# Reviewing a nanobody against a Motilibacter acetyltransferase

The binder covered a group of strands, with neighbouring loops and helices, on a RimJ/RimL family N-acetyltransferase from Motilibacter peucedani. This surface mixed charged and hydrophobic side chains. All structures and outcomes here were predicted by computation, and none was measured.

Target sequence: MGPVPAIPPTTLRTDRLLLRAFTSDDEDAVLAACEDAEIQRWTTVPSPYRRAHARAFVRELVPSWWAEGSAAVFAVERRGELAACVGLHRRRPDPAVAEIGFWCAPGHRGRGVVTEAVAEVAAWGFDQLGLARLEWYAEVGNLASRRVADKLGFAPEGVARGLIAHRGVRVDVWCAALLAGELVRPGPPSD

Starting nanobody: DVQLVESGGGLVQPGGSLRLSCAYSGSSSSLFSMDWYRQAPGKERELVAGINSFAAFPADSTNYADSVKGRFTISRDSAKNTVYLQMNSLKPEDTAVYYCNAKDWRGGKIYQYWGQGTQVTVSS

Here is the predicted structure of the unmutated complex.
């Protein structure tokens, strides 16, 4: 198997967000976020979440994904705090297809942070990584994630019934995708 | 087409260990989940352990049936296209045919694949 194209180290910015590489300094914030009940409920992070998981995430997993070109995972910083995580994970065998994944830290929810960050990462993926297709998946019932996908123009492609087991229960998964040129950007904030 | 080949079954004494392997092939496949099921004589096939690929956080998320938590560990070696089930502290109740299962999402449909199974027997 040949390597996928490299992903150059990248920092992205919006007016209020810095999207940067994770560092070992993020370990405490990642641990605190991933212990959250909503993140545990709706994402596939380890449960129970332990410090060793956060350490491996920031020191080993994310850096190796960037280096391999298999995923670009951003720490989303707002006013000096880790507010969210947004990642693009390439699909095999076609690296022009990627899956978007994200979570929002509890203290930063309800402020449009994830939608703004995902829009920026998606645009970058289409423009700089040459993505043709960006996929979104969520367990049926994850309404917060669905609102993000809807706001950004992801087009529904169906429900994959019983697709995966999550925490011992077989679950249905919403499926949607975004093609190059279809991204809907949120309007600027009102005065 | 995805093909699945299980191996590693056998006869073991109570308290012993076995490692099952599921090698998968099918160069066009992008698999969303790989699971181990088991079926004892006269019983329904039951989920034992699963490993999923989601982008939200670590590519490998795992889940287990209550009856095997703490004793069994599922893992993946993507370089070898293989999923493992490490089974420790085996009990006579773990005796069953163990099946590897994979699911793929293509063209709006779920495609499901099963191996032929490997026998695990826990007996003194």
């Amino acid at each position: 198997m040949g390597p996928v194209p490299a992903i150059p180290p990248t920092t992205l910015r919006t007016d209020r967000l810095l999207l940067r590489a994770f560092t070992s300094d993020d370990e405490d914030a990642v641990l605190a976020a991933c212990e959250d009940a909503e993140i545990q409920r709706w994402t596939t992070v380890p449960s129970p979440y332990r410090r060793a998981h956060a350490r491996a995430f920031v020191r080993e997993l994310v850096p190796s994904w960037w280096a391999e070109g298999s995923a670009a995972v951003f720490a989303v910083e707002r006013r000096g705090e880790l507010a969210a995580c947004v990642g693009l994970h390439r699909r095999r065998p076609d690296p022009a297809v990627a899956e978007i994944g994200f979570w929002c830290a509890p203290g930063h929810r309800g402020r449009g942070v994830v939608t703004e960050a995902v829009a920026e990462v998606a645009a970058w993926g289409f423009d700089q990584l040459g993505l043709a297709r960006l996929e979104w998946y969520a367990e049926v019932g994850n309404l917060a994630s669905r609102r993000v996908a809807d706001k950004l123009g992801f087009a529904p492609e169906g429900v994959a019934r019983g697709l995966i087991a999550h925490r011992g229960v077989r679950v249905d998964v919403w499926c949607a995708a975004l093609l190059a040129g279809e991204l809907v950007r949120p309007g600027p904030p009102s005065d | 087409d995805v093909q699945l080949v299980e191996s590693g079954g056998g006869l073991v004494q109570p308290g012993g260990s076995l490692r099952l392997s599921c090698a998968y092939s099918g160069s066009s496949s992008s698999l969303f989940s790989m699971d181990w099921y088991r079926q004892a004589p006269g019983k329904e096939r039951e989920l034992v352990a699963g490993i999923n690929s989601f982008a939200a956080f670590p590519a490998d998320s795992t889940n287990y049936a209550d009856s095997v938590k703490g004793r069994f560990t599922i893992s993946r070696d993507s370089a070898k296209n293989t999923v493992y089930l490490q089974m420790n502290s085996l009990k006579p109740e773990d005796t069953a045919v163990y099946y590897c299962n994979a699911k793929d999402w293509r063209g709006g449909k779920i495609y499901q694949y099963w191996g032929q199974g490997t026998q695990v027997t826990v007996s003194s």

Numbering runs sequentially along each chain, without an antibody scheme. Mutations always refer to the binder, and each mutant was compared with the parent sequence, the best design up to that point.

## The CDR loops across the target face

The first mutant was F32K+A59H. In CDR1, Phe32 had rested on target Arg91, Tyr137 and Leu163, while Ala59 in CDR2 had no stable partner. Predicted binding came out stronger, and this became the parent sequence. Lys32 formed a salt bridge with target Glu99, and His59 reached target Pro46 and Phe57. Either could have helped.

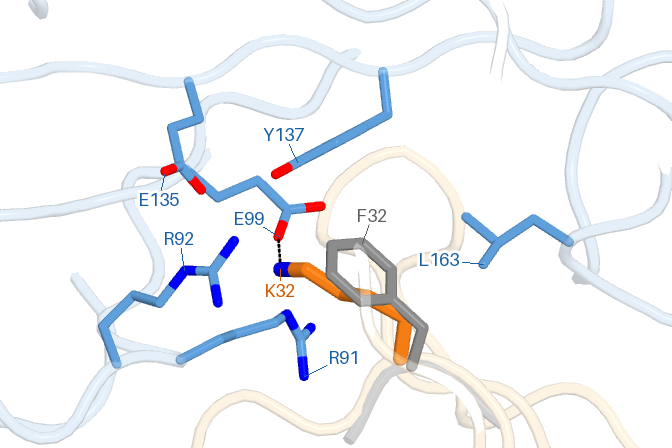
F32K near target Arg91, Glu99 and Tyr137, with the old side chain gray, the new one orange and target residues blue. The close-ups each come from a single predicted structure, whose polar contacts are dashed; the description keeps to bonds found in a majority of the models.

F54L+F57L+D104E changed CDR2's Phe54, on target Tyr137 and Ile164, and Phe57, on target Thr43 and Thr44, plus CDR3's Asp104, paired with target Arg92. It did essentially nothing to predicted binding and was not kept. Glu104 lost the salt bridge, but both leucines retained their contacts, suggesting that neither site required a ring.

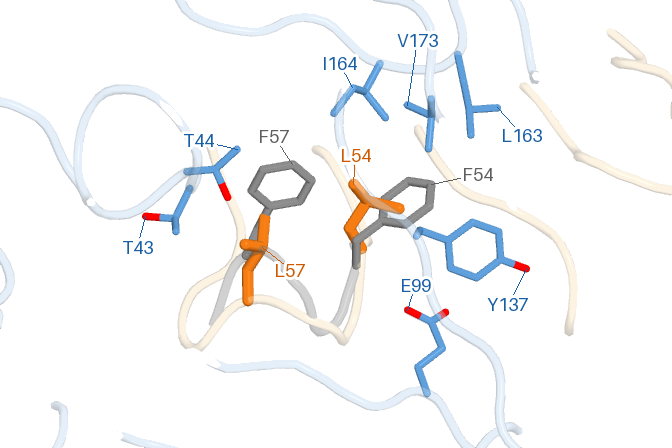
F57L and F54L beside target Thr43, Thr44, Tyr137 and Ile164.

P58V+K103W+W105K replaced CDR2's Pro58, on target Phe57, and two CDR3 residues: Lys103, on target Leu163, and Trp105, on target Tyr137, Gly158 to Ala160 and Cys175. Predicted binding went down, and the mutant was dropped. No reliable pose emerged, so losing the tryptophan's broad packing was only a possible cause.

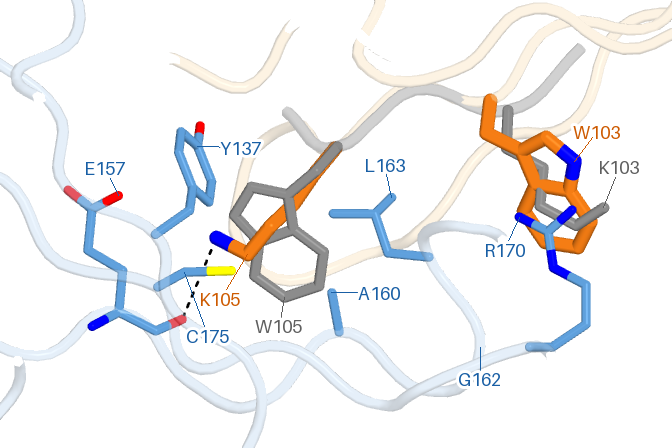
W105K and K103W near target Ala160, Leu163, Arg170 and Cys175.

K32H+P58L altered Lys32, paired with target Glu99, and Pro58, against target Phe57. Modelled binding came out about equal, so the parent sequence stood. His32 made only glancing contacts, while Leu58 still met target Phe57. The salt bridge may have been dispensable, or its loss offset.

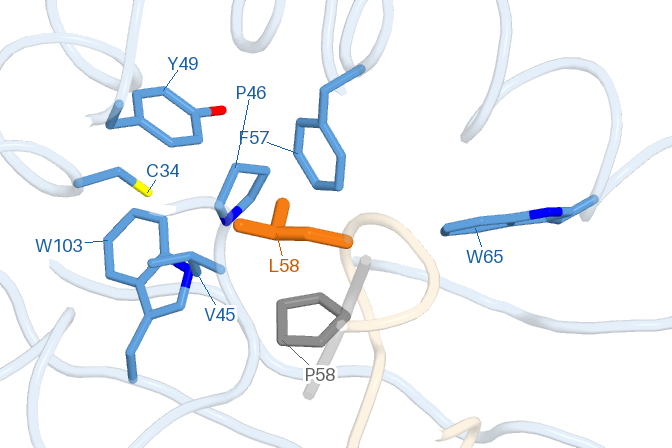
P58L near target Val45, Phe57 and Trp103.

S29D+F54L changed CDR1's Ser29, which brushed target Arg92 and Pro93, and Phe54, on target Tyr137 and Ile164. The pair improved predicted binding and was carried forward. Asp29 settled against target Pro93, and Leu54 kept the ring's partners. An acid plausibly suited this arginine-bearing loop, though neither mutation was tested alone.

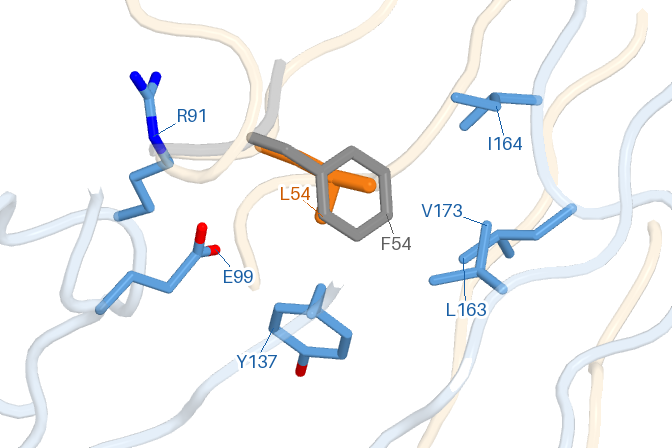
F54L beside target Tyr137, Leu163 and Ile164.

S33A+N52S changed CDR1's Ser33, hydrogen-bonded to target Arg170 and the Leu163 backbone, and CDR2's Asn52, bonded to the target Ala165 backbone. Expected binding fell, and the pair was discarded. Ala33 only grazed the target, and Ser52 merely leaned on target Ile164. Losing these hydrogen bonds together may have been the cost.

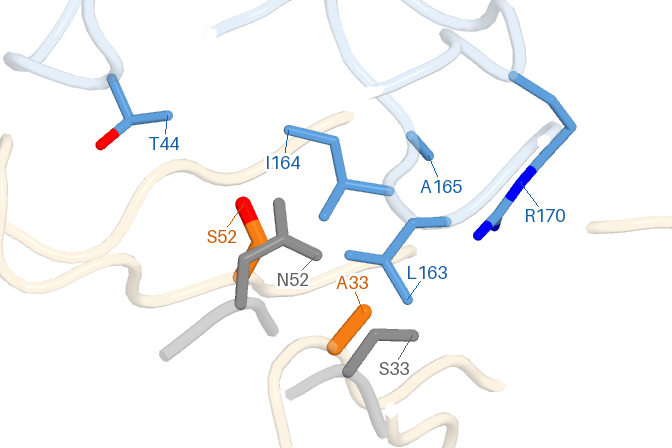
S33A and N52S near target Leu163, Ile164, Ala165 and Arg170.

S28W+A56E+H59F+W105D spanned all three loops. Ser28 had touched target Pro93, Ala56 had skimmed target Glu99 and its neighbours, His59 had met target Pro46 and Phe57, and Trp105 had covered target Val159, Ala160 and Cys175. Predicted binding came out far weaker, and nothing was kept. Without a trustworthy pose, acids beside target Glu99 and on the hydrophobic patch remained only suspects.

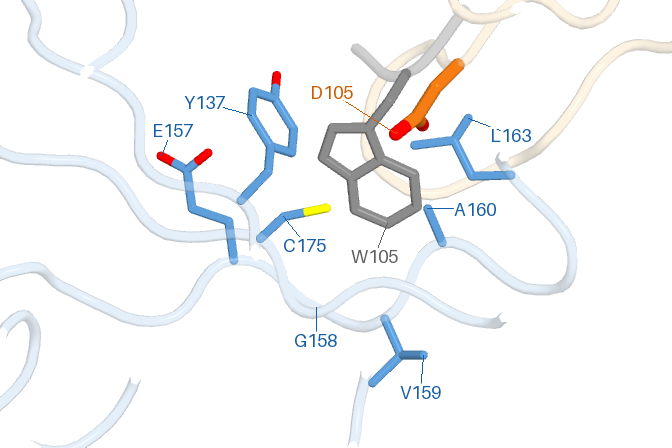
W105D near target Val159, Ala160 and Cys175.

## CDR2 and the strands around target His89

A55H enlarged an alanine that lay on target His89 and Glu99 and hydrogen-bonded to the latter through its backbone. It had essentially no effect on computed binding and was set aside. His55 kept the His89 contact and the backbone bond, which needs no particular side chain.

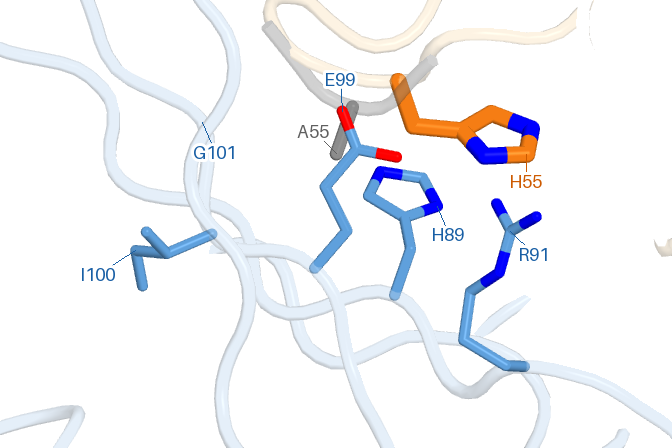
A55H beside target His89, Arg91 and Glu99.

In S53I+F57I+H59S, Ser53 had brushed target Arg91 and Glu99, binder Phe57 had brushed target Thr43 and Thr44, and His59 had rested on target Pro46 and Phe57. Predicted binding stayed put, as did the parent sequence. Ile57 reached target Phe57, Cys85 and Gly101, while Ile53 and Ser59 made only faint contact, so gains and losses may have cancelled.

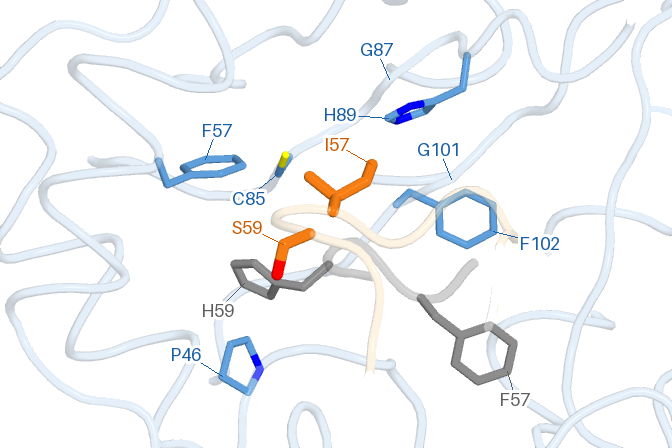
F57I and H59S near target Pro46, Phe57, Cys85 and Gly101, with the old binder laid onto the new pose.

P58F replaced a proline that now touched only target Val45. Modelled binding came out stronger, and the mutation was adopted. Phe58 lay among target Phe57, Val73, Cys85, Val86, Gly101, Phe102 and Trp103. This gain belonged to a single mutation, probably because the ring filled a hydrophobic pocket.

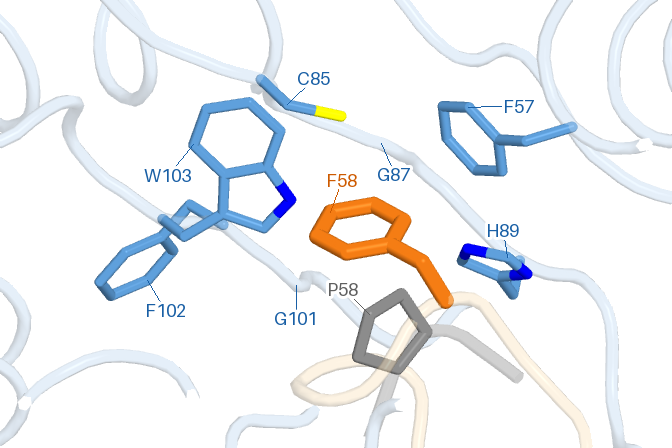
P58F among target Phe57, Cys85, Phe102 and Trp103.

## The target's arginines and flanking loops

S30D+F57P+G108R+Q112N changed CDR1's Ser30, grazing target Arg91, and binder Phe57, on target Thr43, Thr44 and Ile164. In CDR3, Gly108 had grazed target Glu157 and Gln112 had no steady partner. The set improved predicted binding and became the parent sequence. Asp30 formed a salt bridge with target Arg91, and Arg108 lay against target Glu157. Pro57 made little contact, Asn112 none, and Lys32 lost its salt bridge. Better charge matching was a plausible explanation.

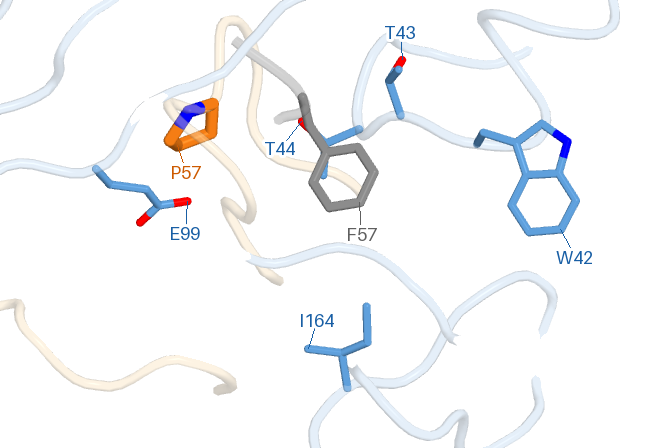
F57P near target Thr43, Thr44 and Ile164.

K103A shortened a lysine that lay on target Leu163, close to the like charge of target Arg170. Expected binding went down, so the lysine stayed. Ala103 still touched target Leu163 and removed the apparent repulsion, which left the loss unexplained by the contacts.

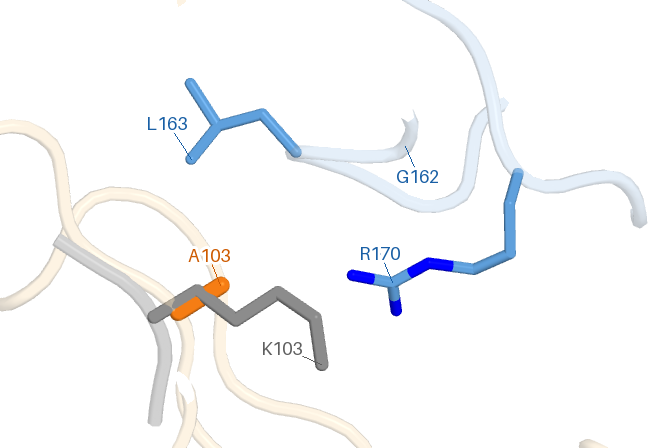
K103A near target Gly162, Leu163 and Arg170.

In S33A+H59A+I110T, Ser33 had bonded to the target Leu163 backbone, His59 had contacted target Thr44 to Pro46 and Phe57, and CDR3's Ile110 had rested on target Leu163. Predicted binding came out stronger, and all three were kept. Ala59 met target Trp65, while Ala33 and Thr110 touched only lightly. Binder Ser53 gained hydrogen bonds to target Arg91, so the loops may have reseated favorably despite losing other polar contacts. S33A was evidently tolerable in this combination.

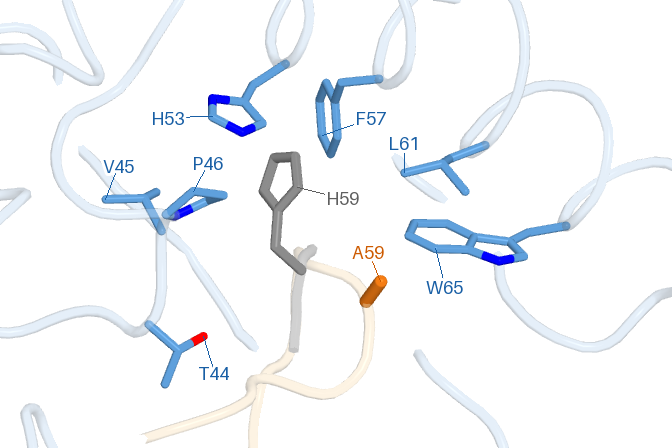
H59A near target Pro46, Phe57 and Trp65.

## Target Arg91 and the Trp103 pocket

D30Y+F58E changed Asp30, paired with target Arg91, and Phe58, now against target Cys34, Thr43, Val45, Phe57 and Trp103. The pair reduced predicted binding and was dropped. Tyr30 kept the packing without the salt bridge. Glu58 hydrogen-bonded to target Trp103, but placing a charge in hydrophobic surroundings was probably costly.

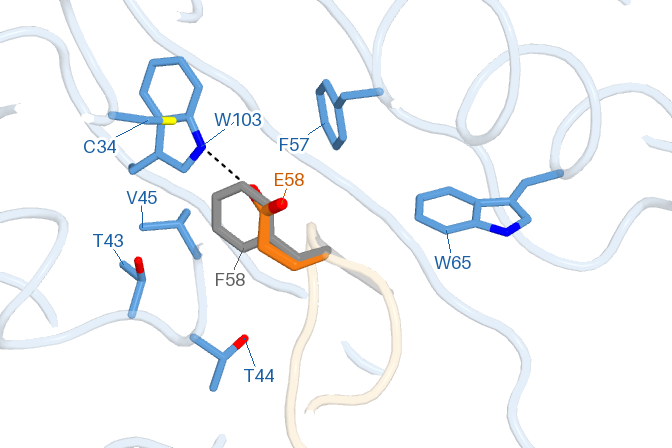
F58E near target Val45, Phe57 and Trp103.

D30N+F58Q put neutral amides in place of the same Arg91-paired aspartate and pocket-filling ring. Computed binding held level, and the parent sequence remained. Asn30 only skimmed the target's arginines, and Gln58 touched just target Val45. New target contacts from binder Leu54 and Ala55 may have compensated, but the result was not well explained.

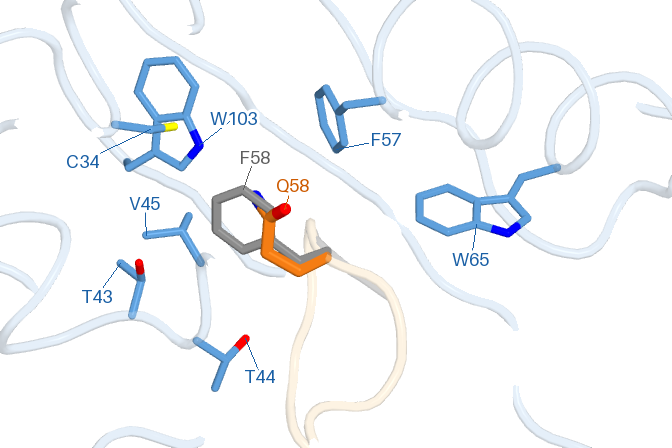
F58Q near target Val45, Phe57 and Trp103.

L54M+A56V+F58W+R108S changed Leu54 on target Tyr137, Ala56 on target His89 and Glu99, Phe58 in the pocket, and Arg108 on target Glu157. Predicted binding came out far weaker, and the mutant was discarded. Met54 and Ser108 kept their target partners, but Val56 shifted to target Gly87 and Gly101, and Trp58 reached only target Thr44 and Val45. Extra bulk may have dislodged CDR2.

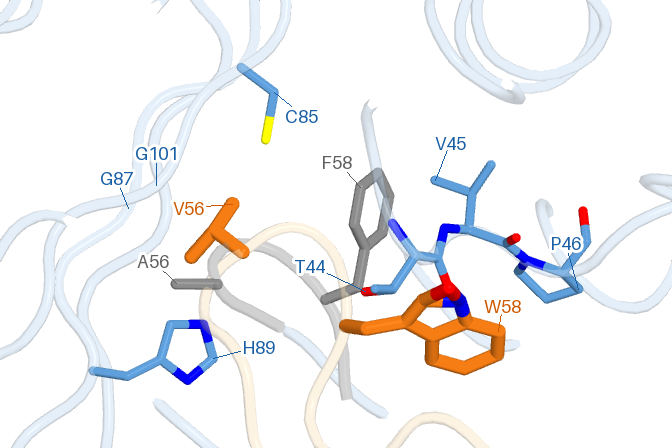
F58W and A56V near target Thr44, Val45, Gly87 and Gly101.

## What the target wants

The best design was the one made by S33A+H59A+I110T. It had a confidently modelled interface and was predicted to bind far better than the start.

Final nanobody: DVQLVESGGGLVQPGGSLRLSCAYSGSSDDLKAMDWYRQAPGKERELVAGINSLAAPFADSTNYADSVKGRFTISRDSAKNTVYLQMNSLKPEDTAVYYCNAKDWRGRKTYNYWGQGTQVTVSS

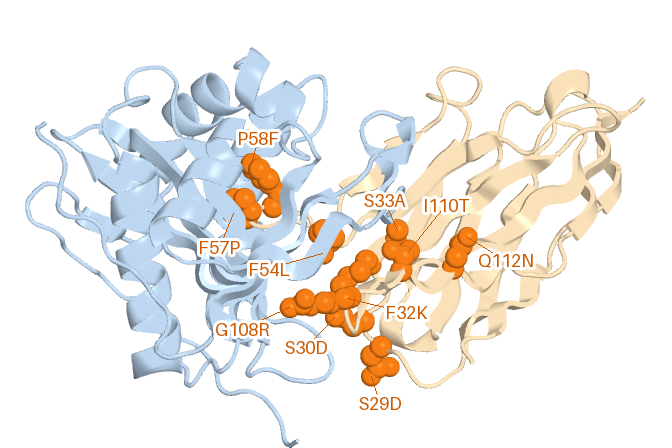
The final complex, with the target pale blue, the binder pale orange and side chains differing from the start as orange spheres.

The predictions favored phenylalanine at binder position 58, in the pocket by target Phe57 and Trp103, although glutamine was tolerated alongside D30N. They also favored keeping binder Lys103 by target Leu163. Only these two preferences were isolated by single mutations.

Combined mutants and modelled contacts supported tryptophan at binder position 105, over target Val159, Ala160 and Cys175, leucine at 54 on target Tyr137, and compact residues at 56, 57 and 59. Around these, the favored design set binder Asp30 and Ser53 against target Arg91, binder Asp35 and Tyr37 against target Arg170, and binder Arg108 by target Glu157.

The predictions argued against a charge at binder position 58 or 105, added bulk at 56 and 58 together, and shortening Ser33 and Asn52 together, though each of these warnings came from mutants with more than one mutation.